Fitting a nanobody to a PadR family regulator

The site on this PadR family transcriptional regulator from Pseudomonadota posed a mixed chemical problem. Its largely helical surface placed hydrophobic side chains beside acidic and basic ones, so a nanobody had to cover a greasy patch while accommodating charges that are costly to strip of water. Every verdict on binding here came from a predicted score for the interface, and the structures too were computed, not measured.

The target sequence was: MDYSVDADMSPPLIECLGGVETVGDALSLIAACGEHDTDRVLLQASALPPSFFELSTGFAGEFIQKLVNYRLRVAGVFPPDRAYPERFREYLLEARRGPQFRAFVQRPDALVWLGSV

The starting nanobody was: QVQLVESGGGSVQPGESLRLSCQASGRDSDLNAMAWYRQAPGKQRELVARILRDGTAKYGDSAWGRFTISRDNTRNTVYLQMTSLNVEDTAVYYCNGDRFTGSFFFGLEEYWGRGTQVTVSS

Co-folded model of the target and the binder:
């Protein structure tokens, strides 16, 4: 599990950079949040396995649900110039809102949301 | 539960036009995507056209250049304008739709209409 900590943010930010292979790897992010006294997580698209982007596998739903069950606020950053499965691109049109998980196309917008109260 | 009801099918001569309609009704009938599929006797069901809530459309090979899909989101209705019809367009045309579900929209529910017959014969 590859993540970085931005301790200058309030609350601190855990940014997942890589090493997600299974749904259970969500526990590593949960542990990192506990260690750094934060509930704010950013997921880079490059850190997520192909099964995350194939919605029919159920991976994305289970992975995000596990993080949210531990009361985390989670942003995903999915740049528009990267190739995604067609159904995932459709999902991104719908998934721009929510109190606990949101999809973004640009990292600065995700940081604004993760930093808000 | 969403119900899809097609209308506008019928018999026409080659070269003529038809407009199919499909209305979604019921709880949560504001669908993400709506589509038309068709199935001719002895053939597999194939995509004719698909349209997203924002109007972005995709066409199957058989429909390209001759058919136009559109939707009216205020009426939860999708249309298929078919022009230059030929005998090979004879099929049952099915309305299809889907929605993303759940708190994080990762779930998917899909719905089908009963179909409407289009017959092109001289």
């Amino acid at each position: 599990m590859d993540y970085s900590v931005d301790a200058d943010m309030s609350p601190p930010l855990i940014e997942c950079l890589g090493g997600v292979e299974t749904v259970g790897d969500a526990l590593s992010l949960i542990a990192a949040c506990g260690e750094h006294d934060t509930d704010r997580v950013l997921l880079q698209a490059s850190a997520l396995p192909p099964s995350f982007f194939e919605l029919s596998t159920g991976f994305a739903g289970e992975f995000i649900q596990k993080l949210v069950n531990y009361r985390l606020r989670v942003a995903g950053v999915f740049p528009p110039d990267r190739a995604y499965p067609e159904r995932f691109r459709e999902y991104l049109l719908e998934a721009r809102r929510g109190p606990q998980f949101r999809a973004f196309v640009q990292r600065p917008d995700a940081l604004v949301w993760l930093g808000s109260v | 539960q969403v119900q899809l009801v097609e209308s506008g099918g019928g018999s026409v001569q080659p070269g003529e036009s038809l407009r199919l309609s499909c209305q979604a009704s019921g709880r949560d009938s504001d669908l993400n995507a709506m589509a038309w599929y068709r199935q001719a006797p002895g053939k597999q069901r194939e995509l004719v056209a698909r349209i997203l809530r924002d109007g972005t459309a995709k066409y199957g090979d058989s429909a390209w250049g001759r058919f136009t899909i559109s939707r009216d989101n205020t009426r939860n209705t999708v249309y298929l304008q078919m022009t230059s019809l030929n005998v090979e367009d004879t099929a049952v045309y099915y309305c299809n739709g889907d929605r993303f579900t759940g708190s994080f929209f990762f779930g998917l529910e899909e719905y089908w209409g009963r179909g409407t017959q289009v017959t092109v014969s001289s």

Numbering is sequential along each chain, with no antibody scheme. A script chose the replacements, all in the nanobody, and each candidate was compared with the incumbent, the best design up to that point.

The first candidate, p.Arg53Tyr, altered a CDR2 arginine that formed a salt bridge with target Glu94. Predicted binding was greatly reduced. The complex could no longer be modelled reliably, plausibly because a neutral ring could not replace the charge pair.

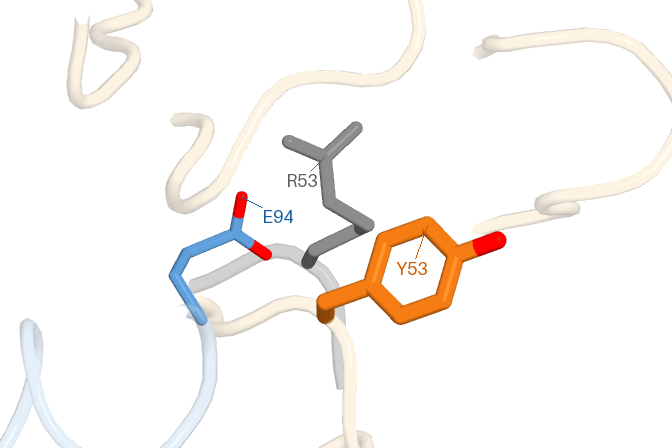
Binder p.Arg53Tyr is shown beside target Glu94, with the old side chain gray, the new one orange and the target blue. In every panel, a dashed line is a polar contact in that particular model; the description keeps to bonds found in a majority of the models.

In CDR3, p.Phe105Gly removed a ring that rested against target Tyr91. This was predicted to boost binding greatly, and the candidate became the incumbent. The glycine only grazed target Tyr91 and Arg96, but binder Phe100 gained contact with target Leu55. Less bulk or a freer backbone may have let the loop settle more closely.

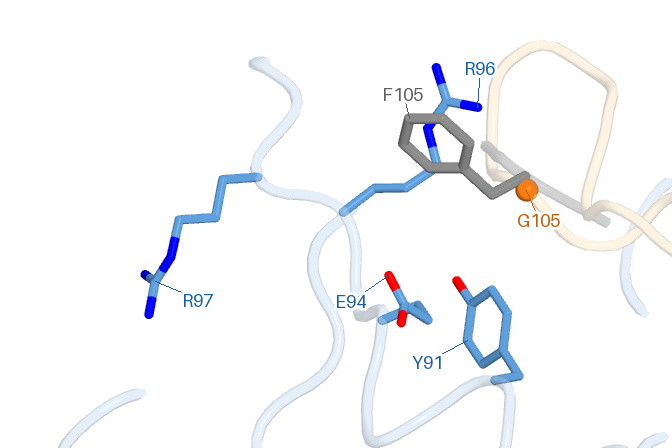
Binder p.Phe105Gly is shown with target Tyr91, Glu94, Arg96 and Arg97.

Next, p.Ser103Asp put a charge where serine had brushed target Arg96. Predicted binding was essentially unchanged, so serine stayed. The aspartate lay lightly against target Gln65, apparently too peripheral to matter.

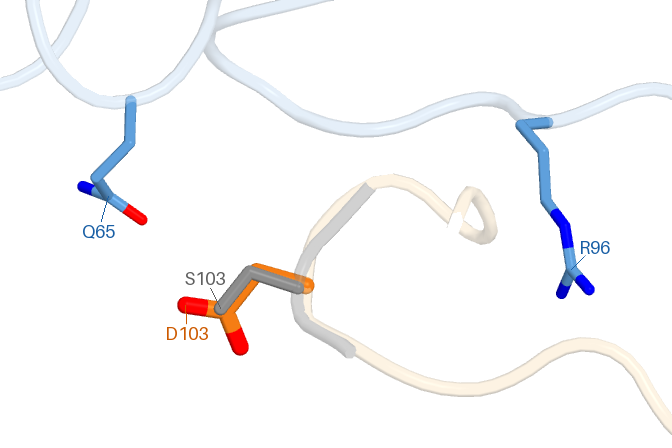
Binder p.Ser103Asp appears with target Gln65 and Arg96.

The replacement p.Phe106Trp enlarged a CDR3 ring nestled among target Leu55, Ala60, Gly61, Ile64, Tyr91 and Phe101. The candidate was far inferior by the score and was dropped. No dependable pose emerged, suggesting that the indole was too large for this hydrophobic pocket.

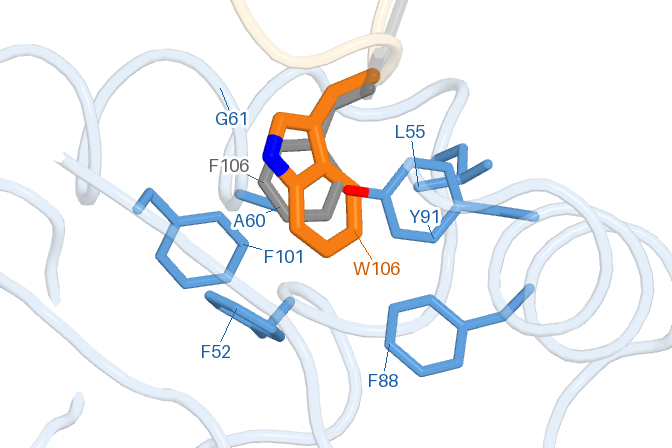
Target residues including Leu55, Ala60, Gly61, Tyr91 and Phe101 surround binder p.Phe106Trp.

With p.Lys58Ala, a CDR2 lysine paired with target Glu86 was trimmed to a methyl group. The change was predicted to be strongly deleterious. Alanine made no lasting contact with the target, so the lost salt bridge was the likely cost.

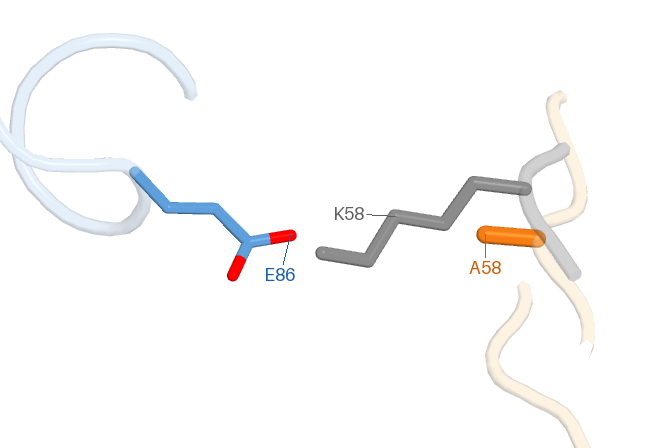
Binder p.Lys58Ala is shown beside target Glu86.

Then p.Gly105Pro stiffened CDR3 where glycine skimmed target Tyr91 and Arg96. It was predicted to diminish binding sharply. The nanobody could not be placed with confidence, perhaps because proline forbade a backbone shape that glycine allowed.

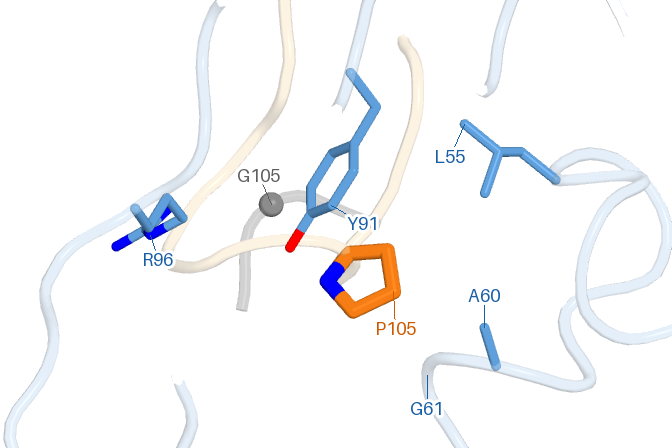
Binder p.Gly105Pro, laid onto the earlier design's pose, appears with target Leu55, Ala60, Gly61, Tyr91 and Arg96.

Two positions away, p.Ser103Pro replaced the serine that lightly met target Arg96. This was predicted to be neutral and was not kept. Proline just reached target Gln65, and the loop seemed to tolerate a constrained backbone here.

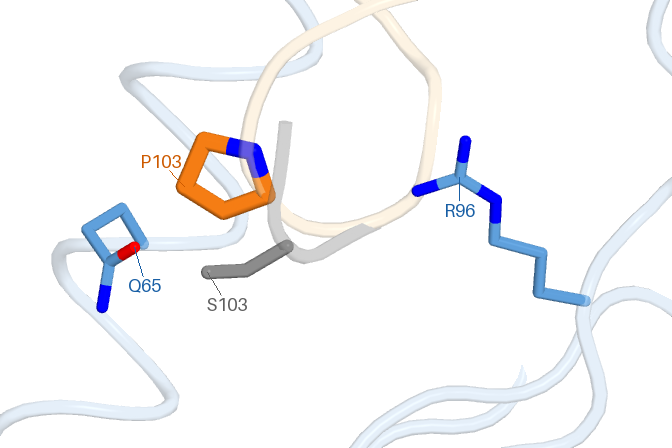
Binder p.Ser103Pro is drawn with target Gln65 and Arg96.

The candidate p.Phe100Leu changed a CDR3 ring lying against target Leu55, Glu90, Tyr91 and Glu94. Predicted binding was much reduced. Leucine retained only Tyr91 of those partners, although binder Arg53 gained packing against target Glu94. The broad ring was probably needed to span this surface.

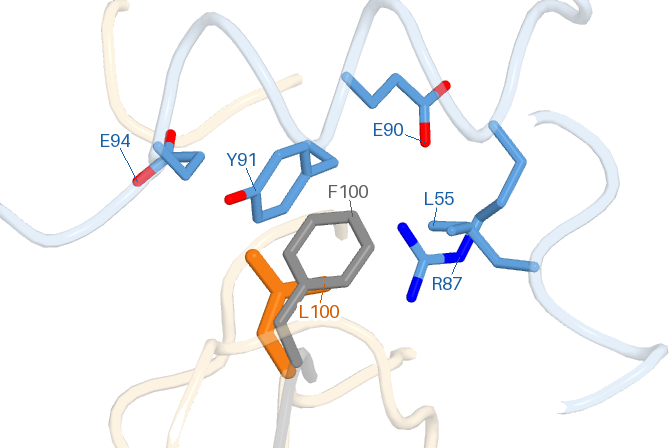
Binder p.Phe100Leu appears among target Leu55, Arg87, Glu90, Tyr91 and Glu94.

The same exchange in p.Phe104Leu affected a residue that covered target Ile64, Gln65, Val68 and Phe101 and made a backbone hydrogen bond to target Tyr91. The candidate was about level by the score, and phenylalanine remained. Leucine kept the hydrogen bond and the contacts with target Ile64 and Gln65, which apparently sufficed.

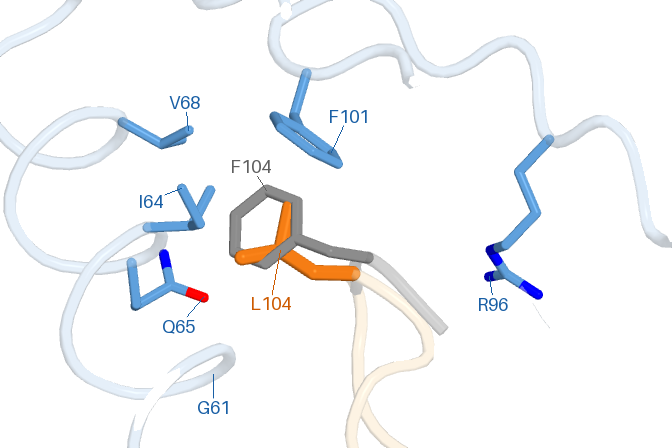
Binder p.Phe104Leu is shown with target residues including Ile64, Gln65, Val68 and Phe101.

In CDR1, p.Asn32Arg lengthened a side chain that scarcely reached target Glu90 and Glu94. Predicted binding was about the same, and the incumbent stood. Arginine leaned on both glutamates and formed a salt bridge with Glu90, but it also approached target Arg87, whose repulsion may have cancelled the gain.

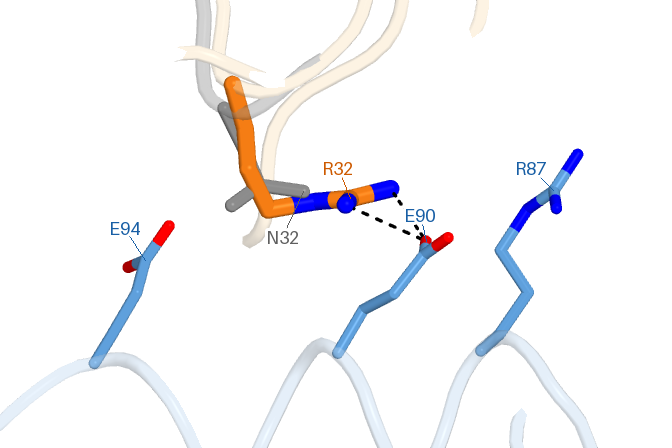
Binder p.Asn32Arg is drawn with target Arg87, Glu90 and Glu94.

With p.Gly105His, a ring returned to the position where glycine grazed target Tyr91 and Arg96. The candidate was inferior by the score. Histidine made only faint contact with target Tyr91, while binder Ser103 gained a hydrogen bond to target Gln65. That bond presumably did not repay the added bulk or lost flexibility.

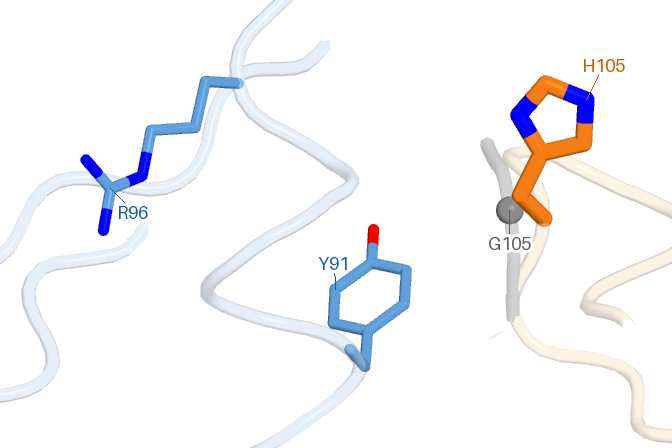
Binder p.Gly105His appears beside target Tyr91 and Arg96.

The replacement p.Asn32Pro revisited the asparagine at the fringe of target Glu90 and Glu94. It was predicted to be neutral and was set aside. Proline rested against target Glu94, at a position that seemed to accept quite different chemistries.

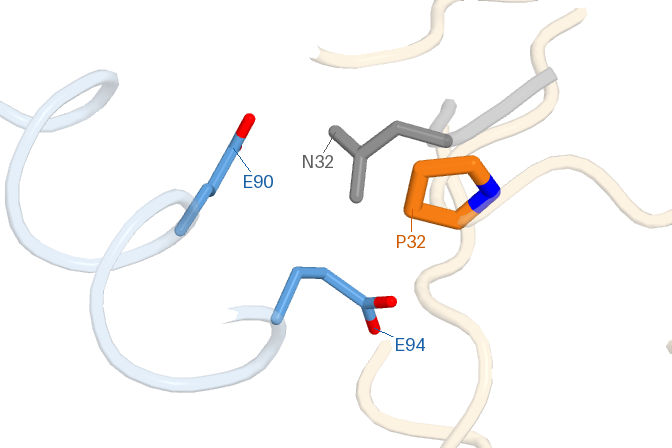
Binder p.Asn32Pro is shown with target Glu90 and Glu94.

In CDR2, p.Arg50Gln neutralized an arginine that formed a salt bridge with target Glu90 while sitting near target Arg87. Predicted binding was severely reduced. No reliable arrangement of the complex was found, suggesting that the salt bridge was worth more than any relief from repulsion.

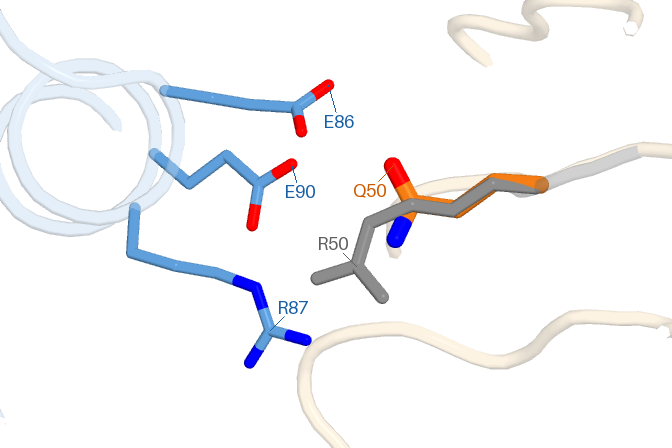
Binder p.Arg50Gln, laid onto the earlier design's pose, appears with target Glu86, Arg87 and Glu90.

Next, p.Phe100Asn put a small amide in place of the ring spanning target Leu55, Glu90, Tyr91 and Glu94. This was predicted to be highly deleterious. The pose became uncertain, and, as with leucine, the loss of a wide aromatic face was the likely cause.

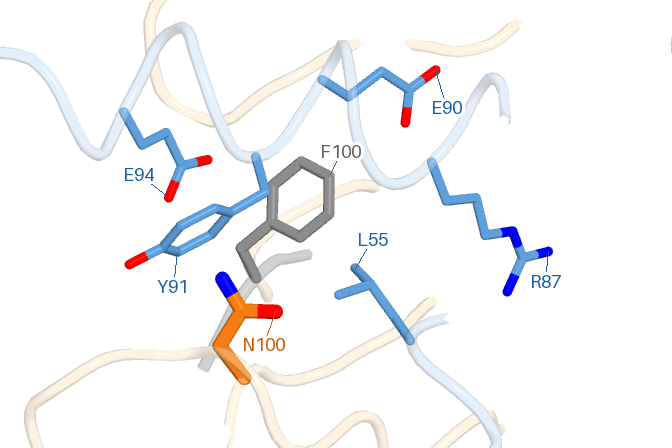
Target Leu55, Arg87, Glu90, Tyr91 and Glu94 are drawn around binder p.Phe100Asn.

The candidate p.Phe106Leu placed a branched side chain in the pocket where phenylalanine met target Leu55, Ala60, Gly61, Ile64, Tyr91 and Phe101. Predicted binding was improved, and the replacement joined p.Phe105Gly in the incumbent. Leucine kept those partners except Leu55, which binder Leu108 now contacted, and binder Ser103 gained a hydrogen bond to target Gln65. Taken with the tryptophan result, this suggested that a smaller occupant let the surrounding loop seat better.

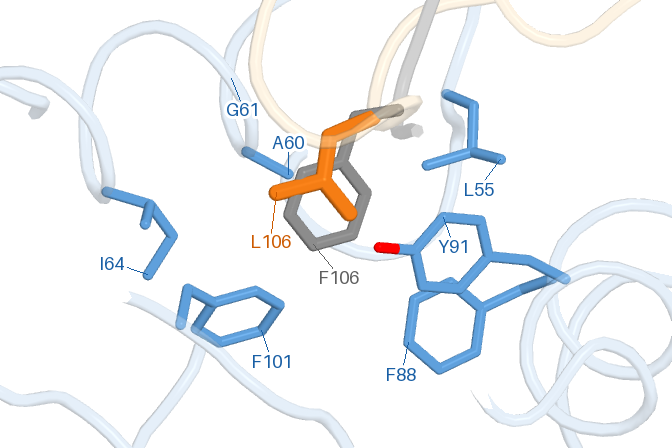
Binder p.Phe106Leu is shown among target Leu55, Ala60, Gly61, Ile64, Phe88, Tyr91 and Phe101.

A combination followed, p.Asn32Asp/p.Phe104Leu/p.Gly105Asn/p.Leu106Ile. Binder Asn32 had brushed target Glu90 and Glu94, while binder Phe104 covered the patch around target Ile64, Gly105 skimmed target Tyr91 and Arg96, and Leu106 filled the pocket. The candidate was far inferior by the score and was discarded. Without a trustworthy pose, its contacts offered no explanation. Losing glycine, placing an acid near glutamates or reshaping the pocket residue could each have contributed, but none was isolated.

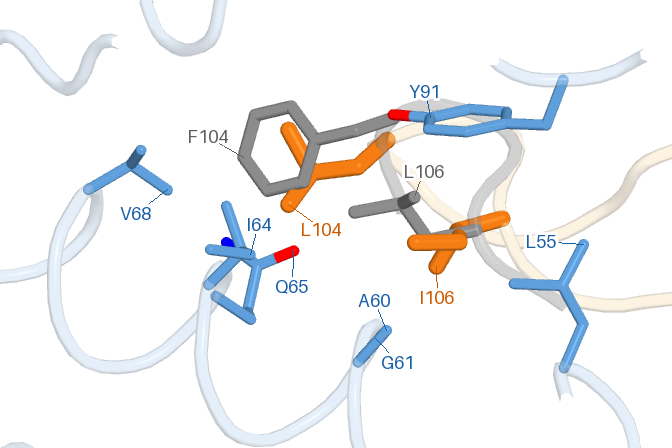
Binder p.Phe104Leu/p.Leu106Ile appears with target Leu55, Ala60, Gly61, Ile64, Gln65, Val68 and Tyr91.

The replacement p.Thr56Ser removed a methyl group from a CDR2 residue with no persistent target contact. Predicted binding was effectively unchanged, and threonine stayed. Serine found no partner either, which probably explained the indifference.

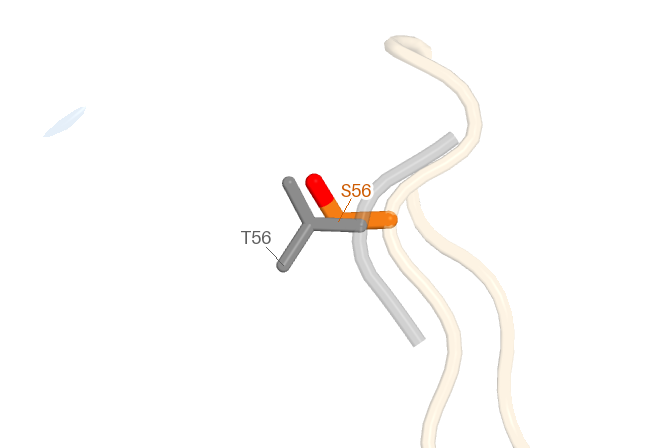
Binder p.Thr56Ser is shown with no target residue close enough to draw.

Beside it, p.Ala57Thr enlarged another residue lacking a steady partner on the target. The change was predicted to be neutral and was not adopted. Threonine likewise seemed to lie outside the interface.

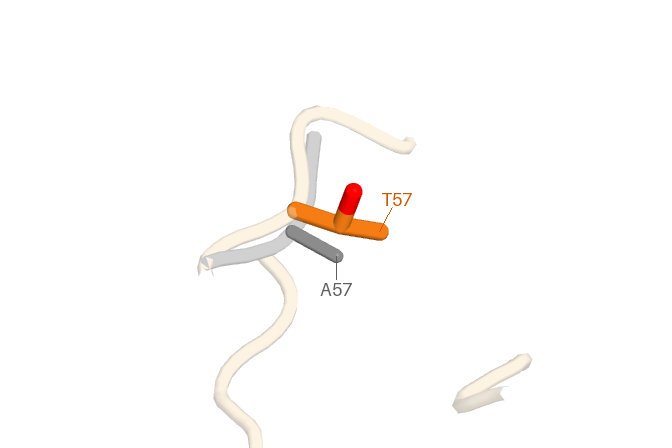
Binder p.Ala57Thr appears with no target residue in drawing range.

The candidate p.Asp28Ile/p.Thr56Ser/p.Ala57Thr/p.Ser103Pro changed three residues in CDR1 and CDR2 that had no stable target contact, plus the serine that lay against target Gln65 and hydrogen bonded to it. The set was predicted to be beneficial, and it became the incumbent. Proline gave up the hydrogen bond but pressed against target Gly61 and Gln65, while the other three still lacked steady contacts. That packing may have helped, yet no single replacement could take credit: p.Asp28Ile was never tried alone, and the others had been neutral singly, the proline on an earlier incumbent.

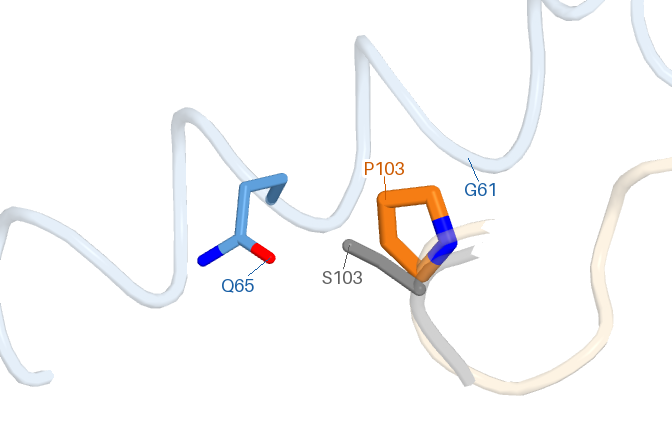
Binder p.Ser103Pro, from the combined candidate, is shown with target Gly61 and Gln65.

The best design overall thus carried p.Asp28Ile/p.Thr56Ser/p.Ala57Thr/p.Ser103Pro/p.Phe105Gly/p.Phe106Leu. It was far superior to the start by the score, and its interface was predicted with confidence.

Its sequence was: QVQLVESGGGSVQPGESLRLSCQASGRISDLNAMAWYRQAPGKQRELVARILRDGSTKYGDSAWGRFTISRDNTRNTVYLQMTSLNVEDTAVYYCNGDRFTGPFGLGLEEYWGRGTQVTVSS

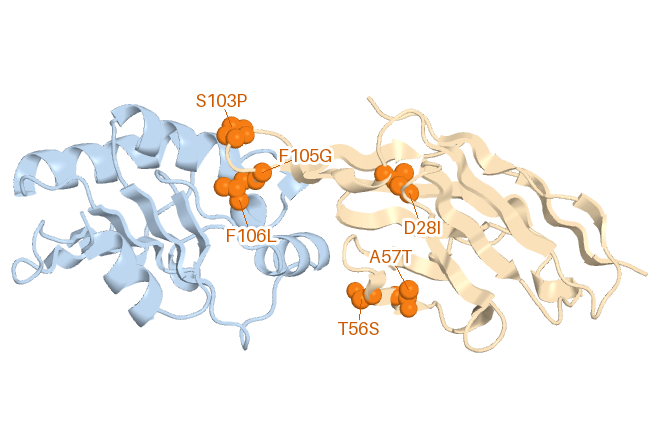
The whole final complex is shown with the target pale blue, the binder pale orange and the side chains that differ from the start as orange spheres.

On the charged side of this target, the predictions favored basic side chains at binder positions 50, 53 and 58, paired respectively with target Glu90, Glu94 and Glu86. Binder Asp98 and Glu110 answered target Arg87 in the final model, though neither was varied. On the hydrophobic side, they favored a CDR3 with a broad phenylalanine at 100, phenylalanine or leucine at 104, glycine at 105 and a compact leucine in the pocket at 106, with the untested binder Leu108 lying along target Leu55. Binder positions 32, 56, 57 and 103 tolerated the single replacements tried. What the predictions warned against was neutralizing the basic CDR2 residues, giving up the ring at 100, adding a side chain at 105 or overfilling the pocket at 106.